An exposed β-strand poses a double chemical problem for a binder: its backbone needs hydrogen-bond partners, while the hydrophobic and charged side chains around it need compatible neighbors. The site here was such a strand, with its flanking loops, on cytokinin riboside 5'-monophosphate phosphoribohydrolase from Dialister micraerophilus. Nothing was assayed; all structures and effects on binding were a model's predictions.

Target sequence: MTKKNIVIYCGCHPGNNSVFSKVAEDVGTLIAKKGHNLIYGGGKSGLMGIVANSAMKSKGFVTGVIPEVFVKKEQAHYELQKLFIVKNLSQRKEYFLKHGDIFIILPGGLGTLEELADTASYIRTYKDCLENYPIYVLNINGFYDPLLKLFETYTQYSFIPRNEWANIIFCNSVEELNIHISKFENN

Starting minibinder, 64 residues: MEERNFTNPAGNVQATMANADDDPSKIRVRIVDESDPDIIGISRVDFDTEDEAEAYVREYLAQR

In silico complex, binder last:
């Protein structure tokens, strides 16, 4: 089994429900215990910090990538195994796209949504096979039900065929996520 | 062990080796890498022995 680079997109806030923090903790632990590398935005704030710290607590290797302008706002995490401070947001996005094998979307705000859209568009444009670059959306308590509906609407109105977002998979639990990651590892 | 410090010839990569604060049985290497003008790399890696840690540091610096 080859070690994978798993990119996490999530919010810099914890949200208003403890289930979001618990899920972030479980995802970080899961990735670390599977022996994969965790790559994320490099901050200590909100769900970002929770996923990174839980992975490291389970002896995972965590890489953060943080633009200079966000060092204070996202509270750069200097205790990671690797932290890259980059000049701008474009360099962070480029790192994630160049190195990421699997992309996991946790609850978050506009930045998380932008990261999902950018990643999905990039993979469709530049990668040979969508199935080799899964995007797992962790739809906890229906948080991403509107997003799923939006993708279905794109297909209903013939702007995005279903097969062009076939690699975007909505998981309702960390258990479902684990099943999908395990299937991908065995390919 | 006593803290040890290393740098590459250009002076833009700095490394330290010391016992890890949270696990004194480990040797912690910290690297601040400014060799790329567009990216600051900051590393923290733990090793079981000083020999392993020093080998890692010297190989890292030789590449920069």
């Amino acid at each position: 089994m080859t070690k994978k680079n798993i990119v996490i997109y999530c919010g810099c806030h914890p949200g208003n429900n403890s289930v979001f923090s618990k899920v972030a903790e479980d995802v970080g632990t899961l990735i670390a215990k599977k022996g994969h590398n965790l790559i994320y935005g490099g901050g200590k704030s909100g769900l970002m910090g929770i996923v990174a710290n839980s992975a490291m607590k389970s002896k995972g290797f965590v890489t953060g990538v943080i633009p200079e302008v966000f060092v204070k706002k996202e509270q750069a995490h200097y205790e990671l195994q690797k932290l890259f401070i980059v000049k701008n947001l474009s360099q962070r996005k480029e790192y994630f796209l160049k190195h990421g094998d699997i992309f996991i979307i946790l609850p978050g705000g506009l930045g998380t949504l932008e990261e999902l859209a950018d990643t999905a568009s990039y993979i469709r444009t530049y990668k040979d096979c969508l199935e080799n670059y899964p995007i797992y959306v962790l739809n906890i308590n229906g948080f991403y039900d509107p997003l799923l509906k939006l993708f279905e609407t794109y297909t209903q109105y013939s702007f995005i065929p279903r097969n062009e977002w076939a690699n975007i998979i909505f998981c309702n639990s960390v258990e479902e996520l684990n099943i999908h990651i395990s299937k991908f590892e065995n390919n | 062990m006593e803290e040890r410090n290393f740098t590459n010839p250009a002076g833009n990569v700095q490394a330290t080796m010391a016992n890890a604060d949270d696990d004194p049985s480990k040797i912690r290497v910290r690297i601040v890498d400014e060799s790329d003008p567009d990216i600051i790399g900051i590393s923290r890696v733990d090793f079981d022995t000083e020999d392993e840690a020093e080998a890692y540091v010297r190989e890292y610096l030789a590449q920069r």

The binder's fourth strand ran along the target strand, with binder I40, I42 and R44 making backbone hydrogen bonds to target I85, L83 and Q81, respectively. Binder I42 rested against target Y78 and L83, and binder I39 against target F84 and V86. Binder R30 and R44 formed salt bridges with target E79, binder D38 paired with target K87, and binder S43 hydrogen-bonded to target K82.

Every mutation was made in the best binder so far, called the reference, which was initially the starting design.

## Mutant 1: I42S and V45T

When I42S and V45T were introduced into the reference, predicted binding was greatly weakened. The mutant could not be placed on the target reliably. Serine is too small and polar to replace isoleucine against target Y78 and L83, whereas binder V45 had only grazed target Q81. Position 42 was therefore the likelier cause, although the mutations were not separated.

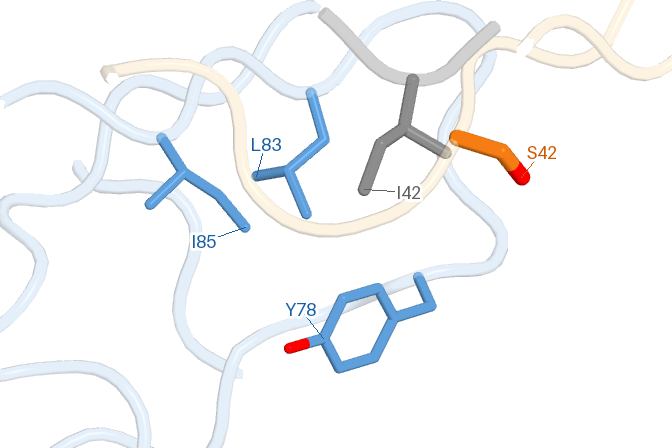
I42S laid onto the earlier pose, with the old side chain in gray, the new one in orange, and target Y78, L83 and I85 in blue. Each close-up shows one of several predicted models, with close polar atoms joined by dashes; the text counts only contacts that most of the models share.

## Mutant 2: I42T and R44V

I42T and R44V, applied to this binder, yielded a much looser predicted binder. The strand slipped along the target: the backbone of T42 paired with target I85 instead of L83, and that of V44 with L83 instead of Q81. V44 now lay against target Y78 and I85, and the arginine's salt bridge to target E79 was gone. Moving the hydrophobic side chain from 42 to 44 may have encouraged the shift.

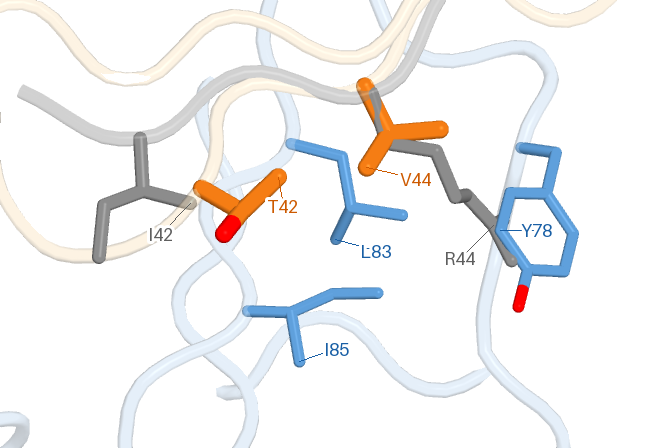
I42T and R44V near target Y78, L83 and I85, with the old binder laid onto the new pose.

## Mutant 3: P37L

Versus the reference, P37L was predicted to bind worse. Proline and leucine at this loop position both merely brushed target K87, so the contacts did not explain the loss. Proline restricts the backbone and may have helped shape the loop leading into the fourth strand.

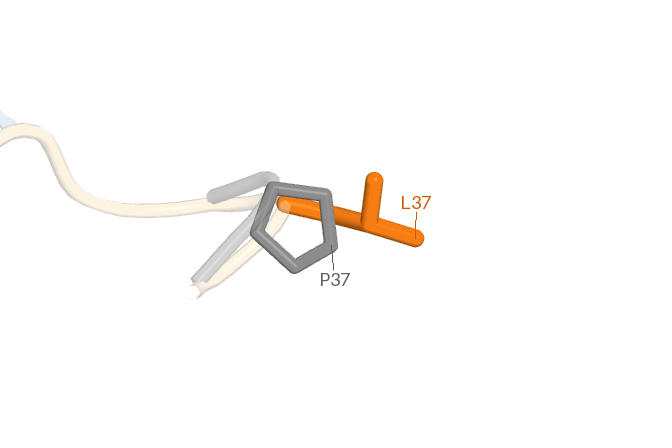
P37L, with no target residue close enough to be drawn.

## Mutant 4: S43G and Y60F

With S43G and Y60F introduced, modelled binding was left essentially unchanged. Glycine gave up the serine's hydrogen bond to target K82 and only skimmed target Q81, while position 60, in the binder's helix, lost a marginal contact with K82. Neither interaction with the lysine appeared essential. The reference was retained.

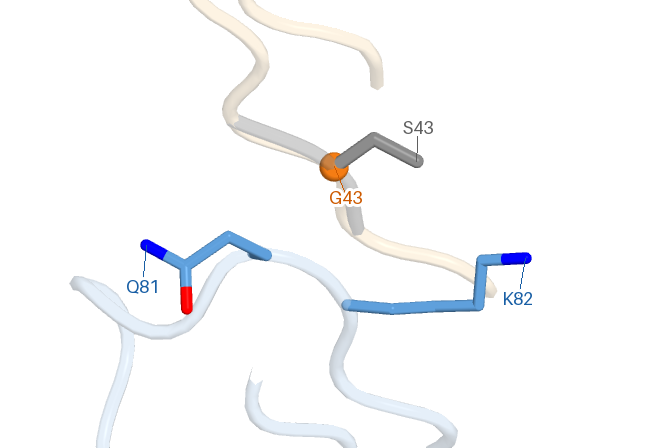
S43G beside target Q81 and K82.

## Mutant 5: P37V and I42R

Applying P37V and I42R yielded a binder computed to be far looser. V37 had no lasting contact with the target, while R42 kept the backbone bond to target L83 and still lay against Y78 and L83. Arginine can pack through its aliphatic stem, but its charged tip probably suited this hydrophobic patch poorly. Losing the loop proline may also have contributed.

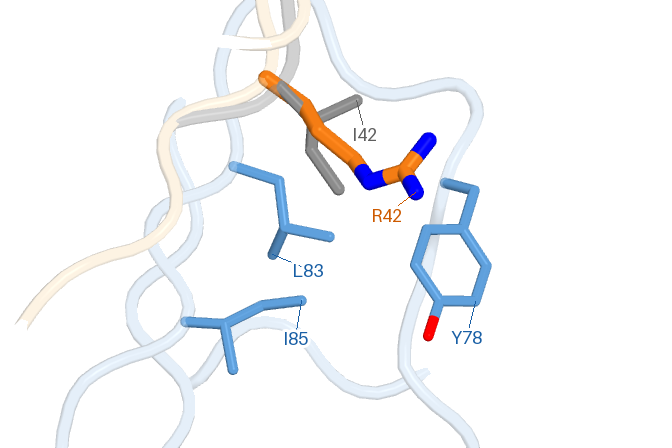
I42R with target Y78, L83 and I85.

## Mutant 6: I42E and R44S

Compared with the reference, the mutant carrying I42E and R44S was predicted to bind far worse. As in mutant 2, the strand changed register, pairing E42 with target I85 and S44 with target L83. Since a polar serine at 44 also accompanied the slip, the shared loss of isoleucine packing and the arginine's salt bridge seemed a better explanation than any pull from valine.

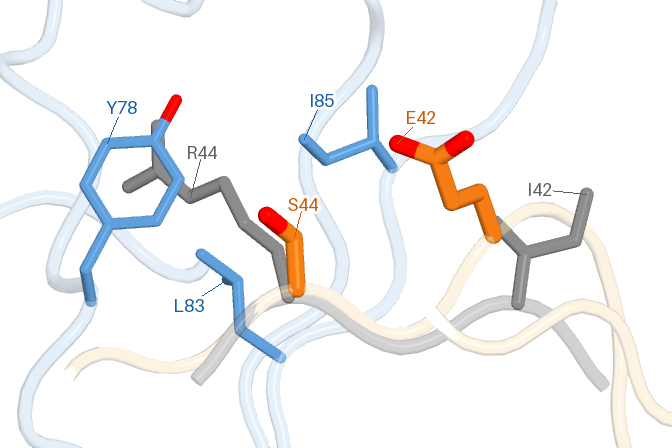
I42E and R44S near target Y78, L83 and I85, with the old binder superimposed on the new pose.

## Mutant 7: D38E and I42P

When D38E and I42P were introduced, expected binding was sharply weakened, and no dependable pose emerged. Glutamate preserved the charge that had paired with target K87. Proline, however, lacks the amide hydrogen used in strand pairing, and it sat where the backbone had bonded to target L83. It was the more plausible cause, though it was not tested alone.

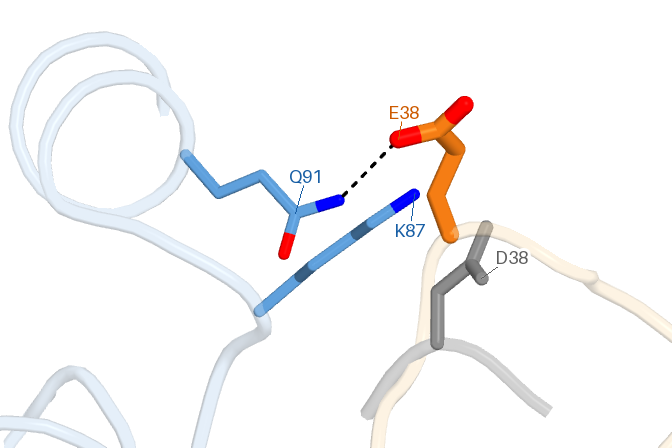
D38E with target K87 and Q91.

## Mutant 8: R30D and I40L

R30D and I40L together yielded a much looser binder in the model, with no well-defined position on the target. R30D, in the third strand, replaced a salt-bridge partner of target E79 with a like charge. I40L put a weaker strand former where the backbone had paired with target I85. Either change could have been responsible.

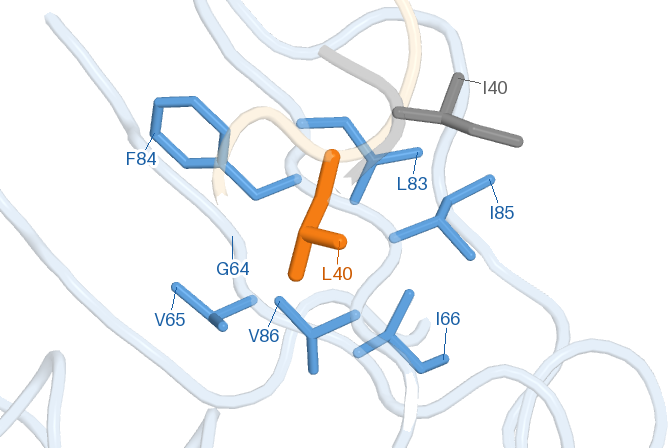
I40L laid onto the earlier pose, among target residues including I66, L83, F84, I85 and V86.

## Mutant 9: I42A

Versus the reference, still the starting design, I42A was predicted to bind far worse, and its placement was uncertain. This mutation isolated position 42. Alanine can make the same backbone bonds as isoleucine, so the result suggested that strand pairing needed the support of a sizeable side chain against target Y78 and L83.

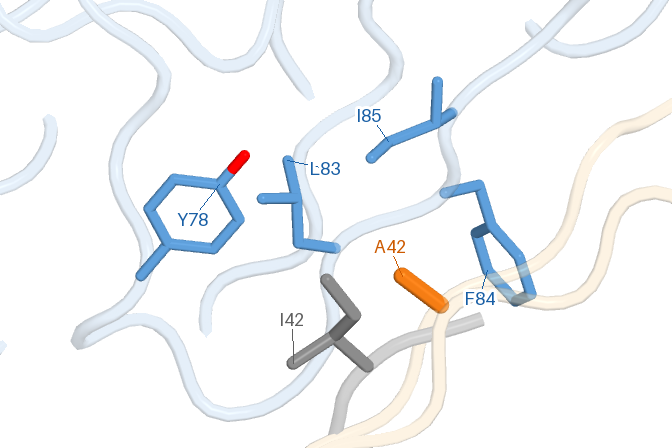
I42A with target Y78, L83, F84 and I85.

## Mutant 10: G41V

When G41V was introduced into the reference, predicted binding was improved. Glycine, within the fourth strand, had scarcely reached target L83 and F84. Valine packed against F84, and binder P37 gained a backbone hydrogen bond to target K87. Both the added packing and the replacement of a flexible glycine could have helped. This mutant became the reference.

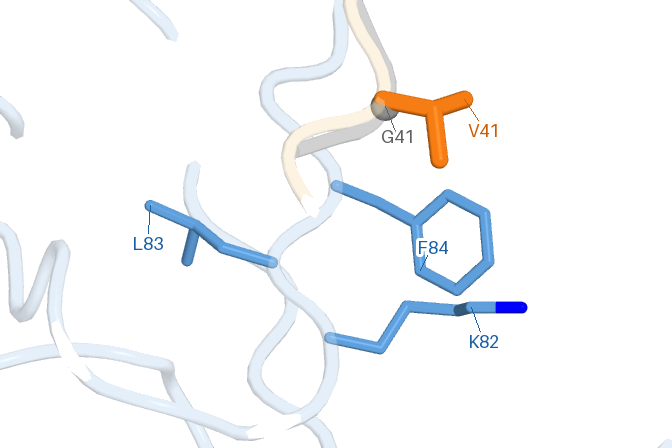
G41V with target K82, L83 and F84.

## Mutant 11: V41S

V41S, applied to the new reference, yielded a binder predicted to be about equivalent. Serine still contacted target F84, although the bond from binder P37 to target K87 disappeared. The earlier gain thus seemed to depend more on having a side chain at 41 than on hydrophobicity or that loop bond. V41 was kept.

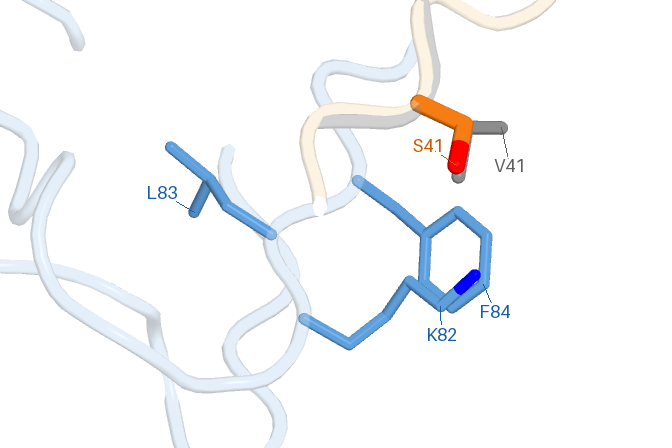
V41S with target K82, L83 and F84.

## Mutant 12: I39V and I42Y

Against the reference, the combination of I39V and I42Y was computed to bind better. Y42 preserved the backbone bond to target L83 and the packing with Y78 and L83, and it also reached target I85. The shorter V39 stayed on target F84 but let go of V86, and the hydrogen bond from binder S43 to target K82 reappeared. Broader coverage by the aromatic ring was a plausible explanation, but neither mutation was isolated. Both were carried forward with G41V.

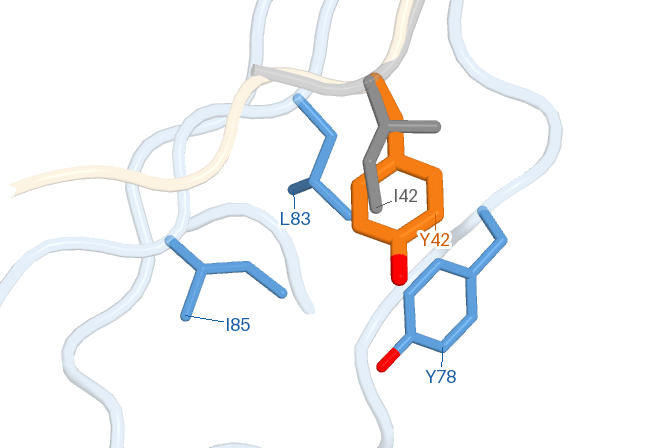
I42Y with target Y78, L83 and I85.

## Mutant 13: D38I and Y42R

Once D38I and Y42R were introduced, modelled binding was greatly weakened. Binder D38 had only glancing contacts in this reference, whereas I38 leaned on target K87. R42 held on to target Y78 and L83 but lost I85, which binder I40 now packed against, and binder S43 lost its bond to target K82. As in mutant 5, charge on the hydrophobic patch was a likely liability, again with a second mutation clouding the comparison.

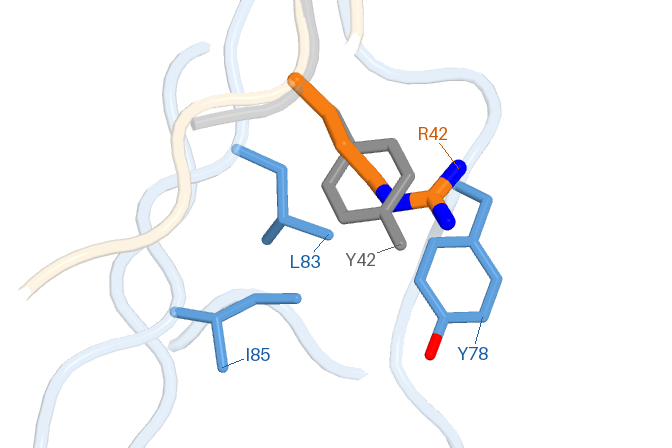
Y42R with target Y78, L83 and I85.

## Mutant 14: R44K

R44K, applied to this binder, yielded predicted binding on a par with the reference. Lysine reproduced the salt bridge to target E79, the hydrogen bond to its backbone and the strand pairing with target Q81. It also packed against E79, while the bond from binder S43 to target K82 dropped out. Either long, positive side chain apparently served, and R44 was retained.

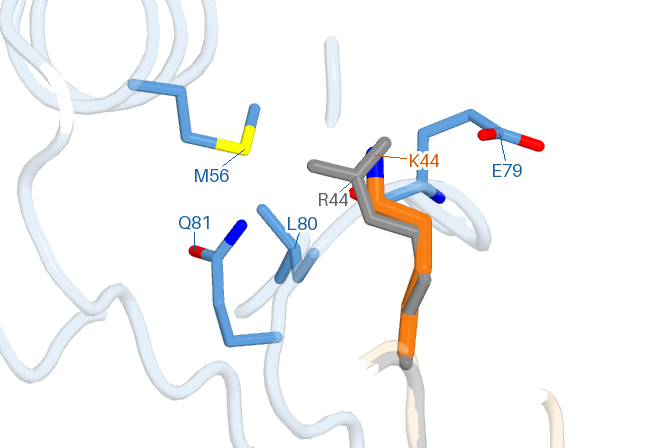
R44K with target M56, E79, L80 and Q81.

## Mutant 15: I27V

Versus the reference, I27V was expected to bind about equally well. Neither residue at this third-strand position made persistent contact with the target, consistent with the removal of one carbon mattering little. The mutation was not carried forward.

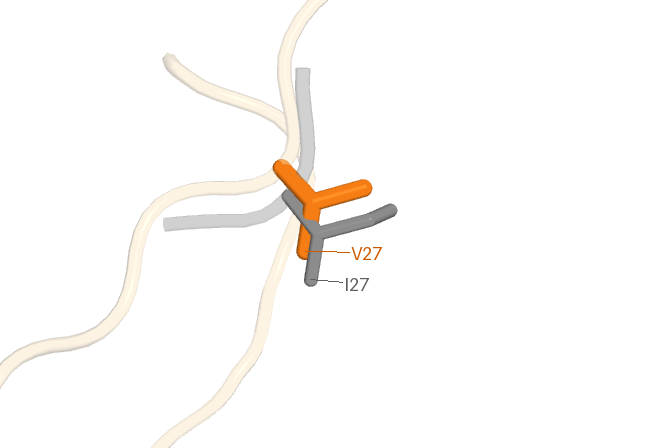
I27V, with no target residue near enough to be shown.

## Mutant 16: R30E and I40W

When R30E and I40W were introduced, predicted binding was severely weakened. E30 lost the salt bridge to target E79, while W40 kept only the backbone pairing with target I85. Binder Y42 stopped packing against target L83, and binder S43 and R44 lost their hydrogen bonds to target K82 and the E79 backbone, respectively. New contacts from binder D38, V39 and S43 to target K87, V86 and Q81 did not compensate. Charge reversal, the bulk of tryptophan or both may have unsettled the interface.

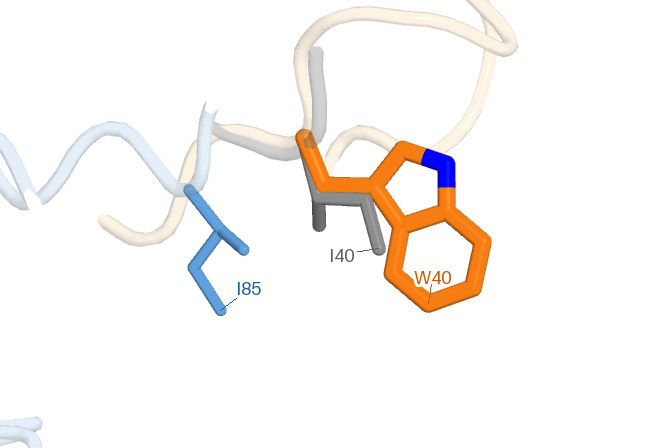
I40W beside target I85.

## The resulting design

The best design overall was mutant 12, carrying I39V, G41V and I42Y. It was predicted to bind better than the starting design, and its interface was modelled with confidence.

Final sequence: MEERNFTNPAGNVQATMANADDDPSKIRVRIVDESDPDVIVYSRVDFDTEDEAEAYVREYLAQR

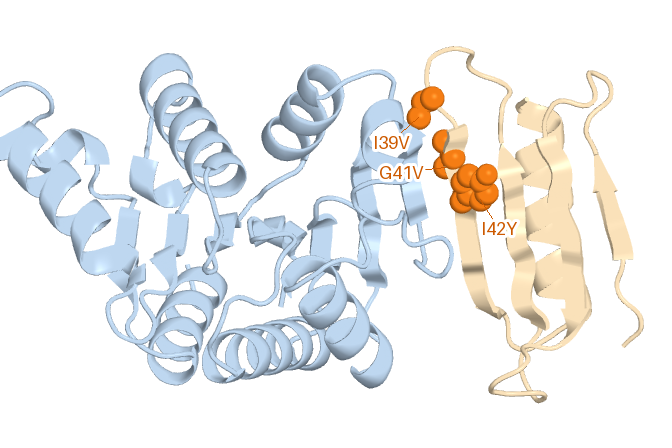
The whole final complex, with the target in pale blue, the binder in pale orange, and the I39V, G41V and I42Y side chains as orange spheres.

## What this target wants from a binder

The predictions favored a strand whose positions 40, 42 and 44 paired with target I85, L83 and Q81. Position 42 called for a large, uncharged side chain over target Y78 and L83: isoleucine served, and the tyrosine of the best design also covered I85. At binder position 41, valine or serine against target F84 was preferred to glycine. Near target E79, the favored designs carried positive charge, with arginine at 30 and arginine or lysine at 44. Proline was preferred to leucine at binder position 37, whereas the changes tried at 27, 43 and 60 made little difference.

The clearest thing to avoid was cutting position 42 back to alanine. Small polar residues, charged residues and proline there also fared badly, though always alongside another mutation. The predictions likewise disfavored an acidic residue at 30 combined with replacement of I40, and losing the hydrophobic residue at 42 together with the positive charge at 44, which let the strand slip out of register.